The starting design is a 66-residue minibinder that lays two helices across a mostly helical surface of its target, an SKP1 component POZ domain-containing protein from Aristolochia.

Target sequence: MSNVKLRSSNGEDFLVRKAAALQYSEKIKAVIANLPATLDVVPLVTVTSHVLQKVTDYCNTKSAMGGEGAEKESGWEARFVQDMDLLSLYDLAVAATDLGIPDLFDLAYESLGERVRSAEELGVSYKVQDDVFFHSNCPSEILE

Starting binder: VRSRAEIIFERFRELLEETREAFRAYWRSRRSGEADEELERLRRRFERRLRRYVDLLIAIEEAARQ

The two are predicted to dock like this:
Amino acid sequence: MSNVKLRSSNGEDFLVRKAAALQYSEKIKAVIANLPATLDVVPLVTVTSHVLQKVTDYCNTKSAMGGEGAEKESGWEARFVQDMDLLSLYDLAVAATDLGIPDLFDLAYESLGERVRSAEELGVSYKVQDDVFFHSNCPSEILE
Amino acid sequence: VRSRAEIIFERFRELLEETREAFRAYWRSRRSGEADEELERLRRRFERRLRRYVDLLIAIEEAARQ
């Protein structure tokens, strides 16, 4: 069972199962296909260490689950993103796009959607409708 | 007649979905090997747009906890 080293923008190396990286990431698959025989690390200059740790954890966990009924029944993907703060979730979604990992992108983006629904419910409950608040915090295209 | 909050969140969900579609289009185009500088500019624009939505969510969650 072989691993590949992924090097973050911070210069840290993370190990991922090679089979998982090839299966799940179009970018890593392409980089490995063109990697000189003298190199054993895939540089990911746009992905920070904390995001890359989540990416490699996702790939290794998904690979270990076997991708069958056990994965579905465990609910592990929901738990994987459940405790992430919003900025980390944003970073994960962007990294999944850059690395071409559609399953991870969908997971992160569905989680963002759930956070939007939760925030709407909170806003109604706590009457967060102050004009000053929304003008200070909303993108202009939302306020129009 | 809808409240300001209802209008803002409806627009938020619409813009969020548009951004999701844009990221998927970026990924498909990159996988096909087309695009170059145009694709990178679009990607950066989508990243900035998504980040602004995330900042709004953070502000809402923080306000609700006060």

The binder's first helix runs from the target's F134 and I142, past Y109, to T97 and P102. The second returns over the target's Y90, L86 and L87 toward F133, and salt bridges flank the nonpolar contacts. All structures and outcomes here are in silico predictions, with nothing measured. Each round makes swaps in the parent sequence, the best design so far, and is judged against it.

## Round 1: Positions 27 and 47

What happens when W27->H and E47->Y are made together? Predicted binding is about unchanged, so the parent sequence stays. The smaller H27 gives up the target's E26 and P102, keeps G100 and hydrogen-bonds to the T97 backbone. Y47 adds contacts with the target's T97 and D98. Gains and losses may cancel.

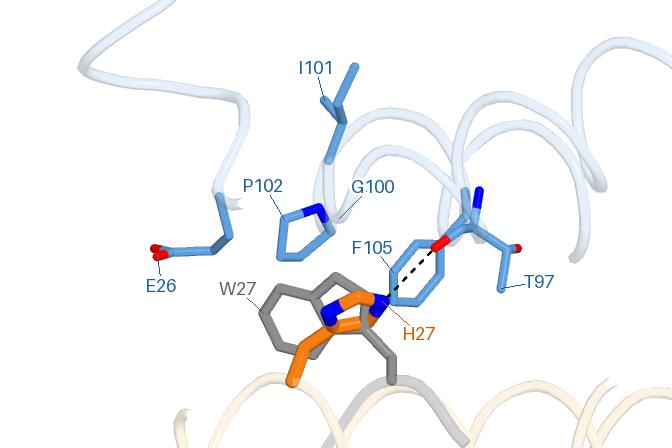
W27->H near the target's E26, T97, G100 and P102, with the old side chain gray, the new one orange and target residues blue. In every panel, a dashed line is a polar contact in that particular model; some don't hold up in repeat predictions, and the text doesn't count them.

## Round 2: Position 55

D55 has no steady contact with the target, so how does D55->P fare? It underperforms badly in silico. P55 reaches the target's P139, but the binder's R4 loses its salt bridge to the target's D131. Proline lacks a backbone NH and probably distorts the second helix.

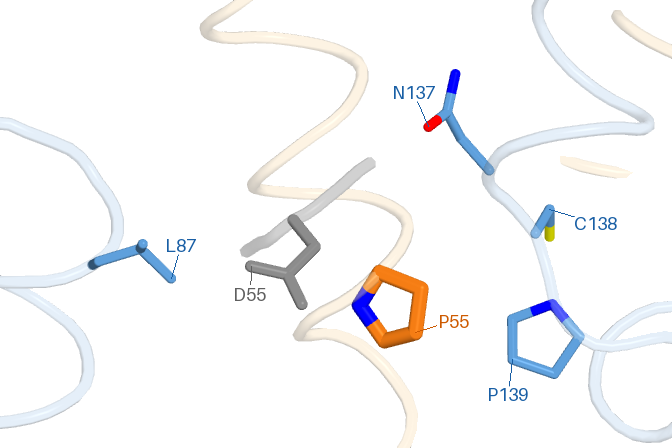
D55->P with the target's L87, N137, C138 and P139.

## Round 3: Positions 52 and 59

What do R52->L and A59->Y do? They make a poorer predicted binder. L52 trades a salt bridge with the target's E141 for packing on N137 and P139. Y59 leaves the target's N137, keeps F133 and reaches V128 and D130. The lost charge pair or the added bulk could be responsible.

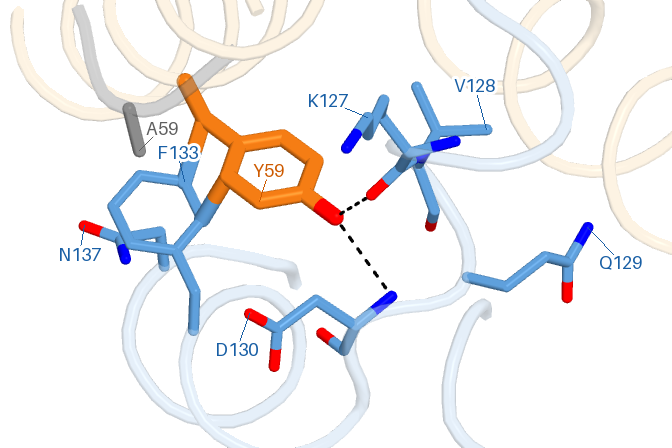
A59->Y beside the target's V128, D130, F133 and N137.

## Round 4: Position 53

How does Y53->N compare? The variant underperforms in silico. Tyrosine packs on the target's I142, whereas the short, polar asparagine only grazes Y109. The salt bridge from the binder's E61 to the target's R115 also goes. Asparagine seems too small to take over the ring's packing.

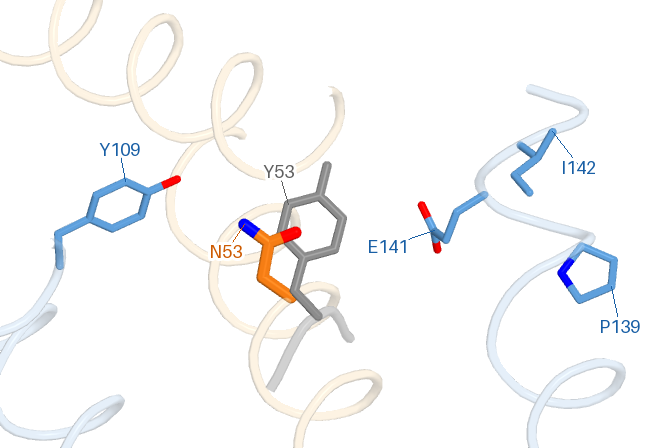
Y53->N among the target's Y109, P139, E141 and I142.

## Round 5: Positions 43 and 46

What comes of R43->K with F46->H? The pair gives a better predicted binder, which becomes the parent sequence. K43 keeps the salt bridge to the target's D98 and now packs against that residue too. Position 46 has no steady target contact before or after. Lysine may fit more snugly, but neither swap is tried alone, so neither can take the credit.

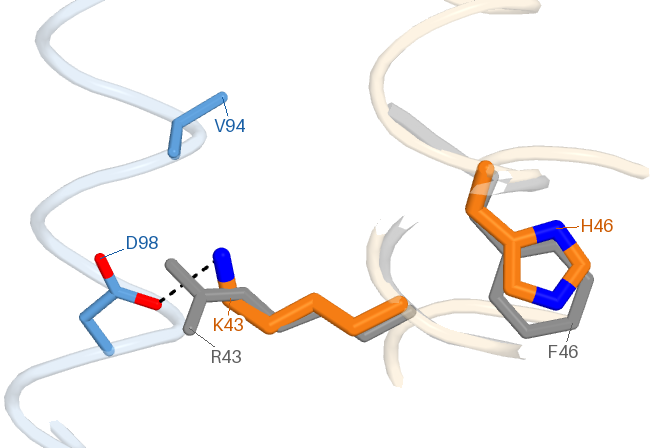
R43->K and F46->H, with the target's V94 and D98.

## Round 6: Positions 51 and 62

Where do R51->F and E62->A leave the design? It underperforms in silico. F51 packs on the target's L87 and Y90 just as arginine does, and neither residue at 62 holds a contact. Farther off, the binder's R11 and F12 lose the target's I142. The local contacts do not explain the decline.

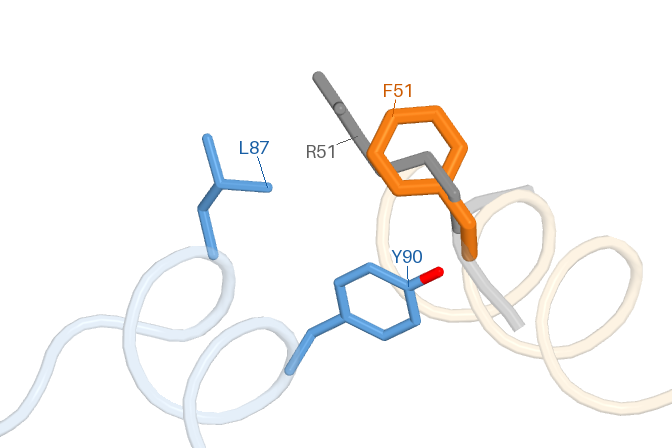
R51->F against the target's L87 and Y90.

## Round 7: Positions 9 and 56

F9->Y adds a hydroxyl and L56->I moves a branch, so what is their joint effect? The result is a poorer predicted binder. Y9 retains the target's A119 and E120 and adds V116. Leucine at 56 packs on the target's N137, C138 and P139, while isoleucine merely brushes N137, C138 and I142. That looser fit is a plausible cause, though the hydroxyl may also matter.

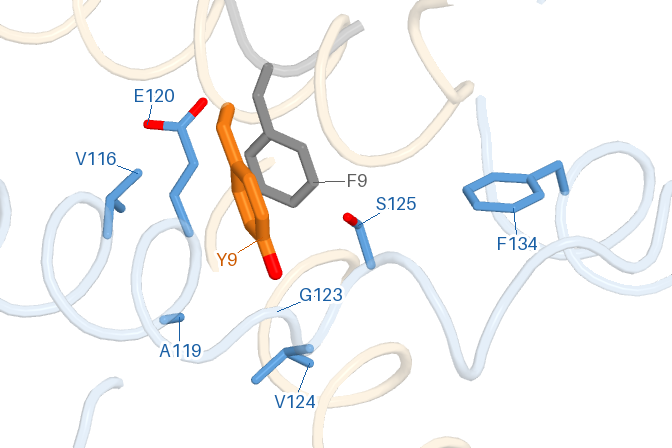
F9->Y near the target's V116, A119 and E120.

## Round 8: Positions 30 and 56

And if L56->I comes with R30->E? This combination also underperforms in silico. R30 sits near the target's like-charged K27, but it hydrogen-bonds to the backbone of T97 and D98. Glutamate cannot donate such bonds and makes no steady contact. I56 again misses the target's P139, so both swaps are suspects.

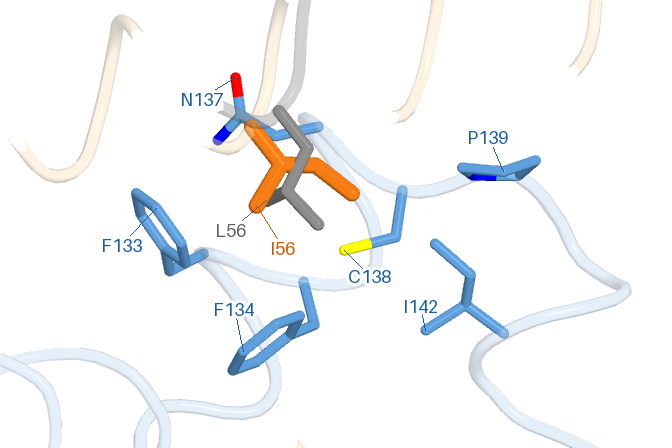
L56->I beside the target's N137, C138 and P139.

## Round 9: Positions 9 and 30

How do F9->Q and R30->I fare together? They yield a poorer predicted binder. Q9 keeps the target's E120 but loses A119. Isoleucine at 30, with no side-chain donor, forfeits the hydrogen bonds to the target's T97 and D98 backbone. Either loss could account for the outcome.

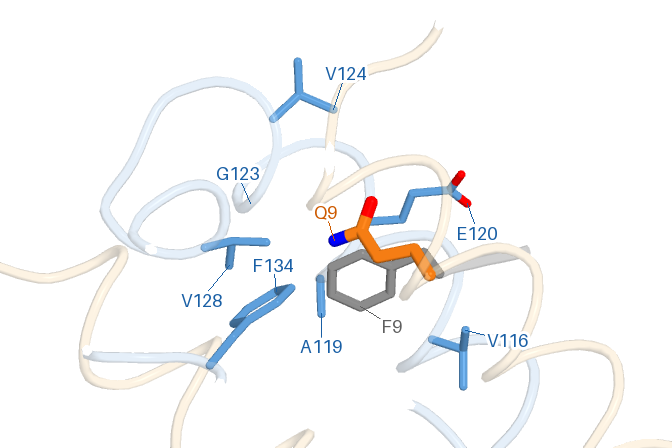
F9->Q near the target's V116, A119 and E120.

## Round 10: Position 9

What does F9->Q do alone? It too underperforms in silico. Glutamine packs on the target's V116 and E120 and hydrogen-bonds to E120, but it loses A119, and the binder's R13 loses its salt bridge to E120. A nonpolar ring appears to suit this spot better. This swap could also explain the previous round, leaving the effect of R30->I unknown.

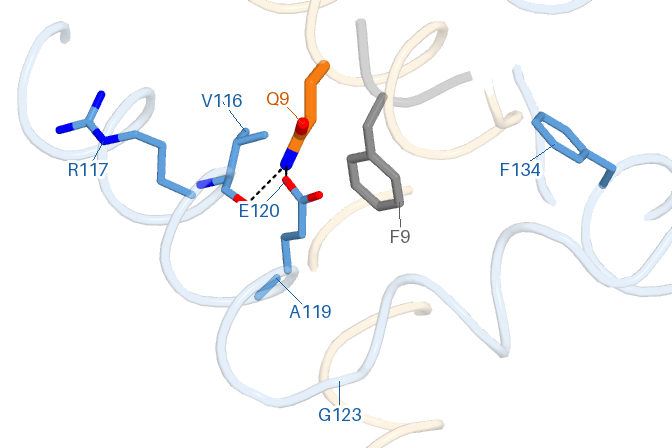
F9->Q with the target's V116, R117, A119 and E120.

## Round 11: Position 16

What follows from L16->A? The design becomes a far poorer predicted binder. Leucine packs on the target's Y109, while alanine has only a backbone hydrogen bond to it. The binder's I8 also loses the target's F134 and I142. Trimming leucine to a methyl probably leaves a hollow in the middle of the interface.

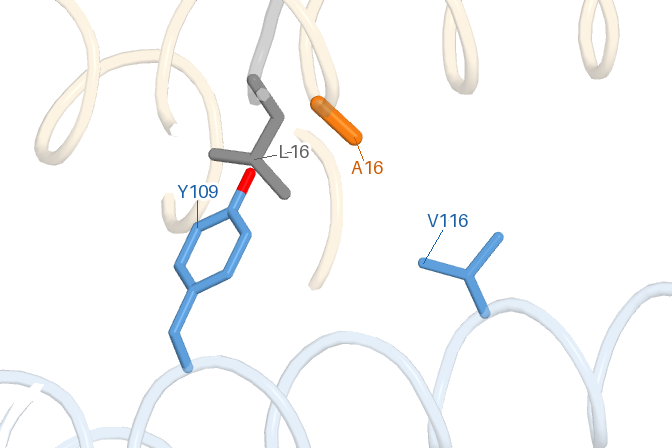
L16->A beside the target's Y109 and V116.

## Round 12: Positions 20 and 54

What is the effect of R20->L with V54->W? The pair underperforms by a wide margin in silico. L20 keeps the target's F105 and Y109 and adds Y90, but cannot form arginine's salt bridge to D106. W54 extends from the target's L86 and Y90 to L87 and L112, while the binder's L16 loses its packing on Y109. The missing charge, crowding by tryptophan, or both may outweigh the new contacts.

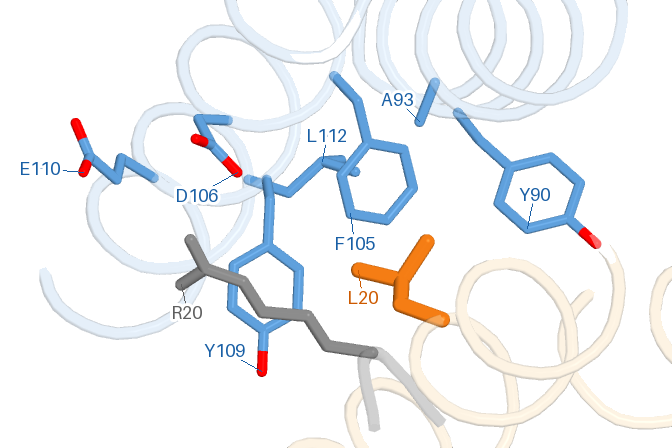
R20->L among the target's Y90, F105, D106 and Y109.

## Round 13: Position 50

L50->Q changes size very little, so how does it compare? It is a much poorer predicted binder, and the model cannot place it on the target with confidence. Leucine packs against the target's Y90 and Y109. A polar amide in that greasy site would probably shed its water without finding hydrogen-bond partners.

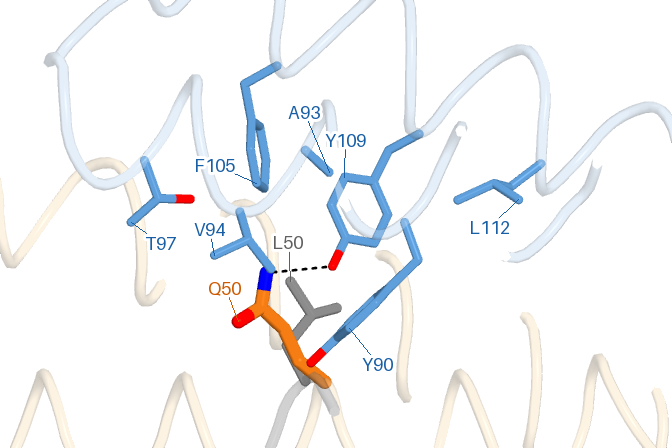
L50->Q with the target's Y90, V94, F105 and Y109.

## Round 14: Positions 24 and 57

What about R24->K with L57->E? This variant underperforms severely in silico, leaving no reliable pose from which to read new contacts. In the parent sequence, R24 pairs with the target's D106, and L57 packs on the target's L86, R115 and V116. Lysine preserves the charge, so a carboxylate in leucine's largely nonpolar site is the likelier cause, though the swaps are not separated.

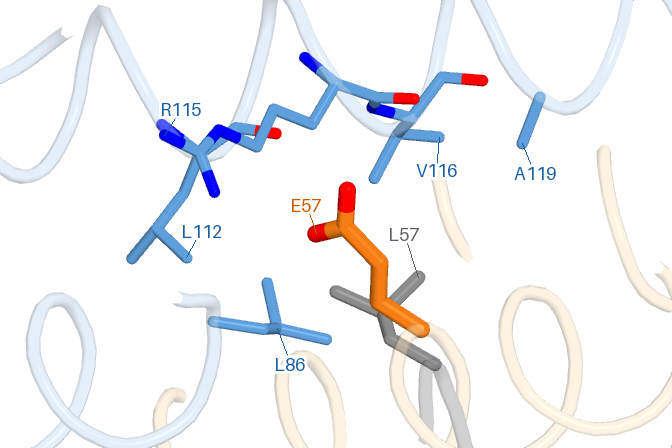
L57->E among the target's L86, L112, R115 and V116.

## Round 15: Position 27

What does W27->F bring? It outperforms the parent sequence in silico and replaces it. Tryptophan by now packs only on the target's P102, whereas phenylalanine reaches A96, T97, G100, I101, P102 and F105. A compact, nonpolar ring seems to settle more fully into this corner. Histidine, tried alongside another swap in round 1, is also compact, but it is polar and packs only on the target's G100.

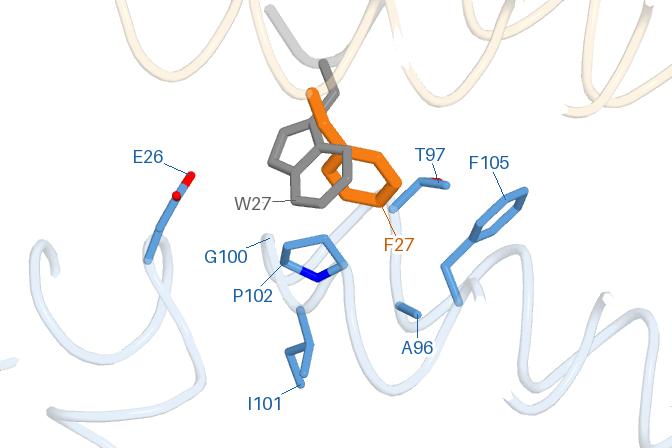
W27->F among the target's A96, T97, G100, I101, P102 and F105.

## Round 16: Position 58

How does I58->V, one carbon shorter, turn out? It is a poorer predicted binder. Both side chains pack on the target's L86 and L87, so the local contacts offer no clear explanation. Valine may simply cover those leucines less fully.

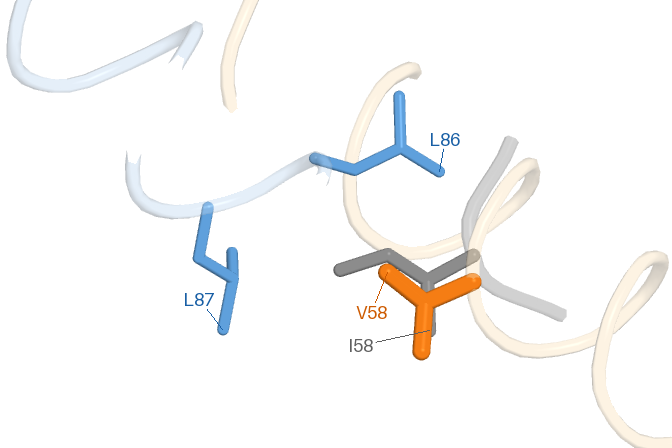
I58->V against the target's L86 and L87.

## What this target wants

The best design carries R43->K, F46->H and W27->F. It is a far better predicted binder than the start, and its modelled interface is confident.

Final binder: VRSRAEIIFERFRELLEETREAFRAYFRSRRSGEADEELERLKRRHERRLRRYVDLLIAIEEAARQ

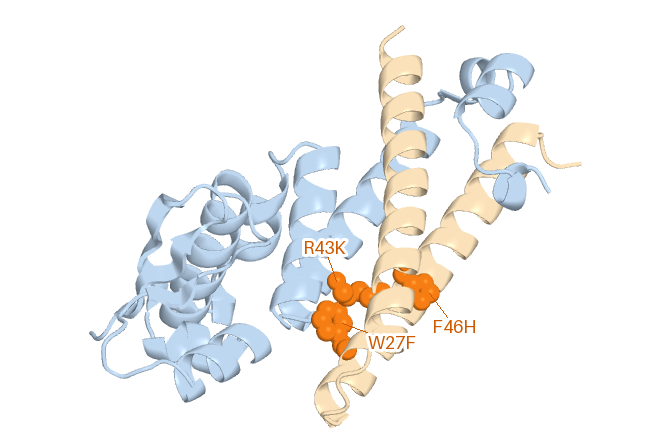
The final complex, with the target pale blue, the binder pale orange and the side chains changed from the start as orange spheres.

The predictions favor a well-filled nonpolar core, with the binder's L16 and L50 against the target's Y109 and Y90, and the binder's L57 and I58 around the target's L86. They favor aromatic rings toward the ends: phenylalanine at 9 by the target's A119, tyrosine at 53 by its I142, and phenylalanine at 27 in its A96 to F105 corner.

At the rim, the preferred designs keep positive side chains at binder positions 20, 24, 43 and 52, facing the target's D106, D98 and E141. They also keep R30 on the target's T97 and D98 backbone, and L56 on its N137 to P139 stretch. These preferences rest on paired swaps and are less certain.

The predictions disfavor polar or charged residues in the core, shortened core side chains and proline within the second helix. Extra contacts bought at the price of a salt bridge also fare poorly in the model.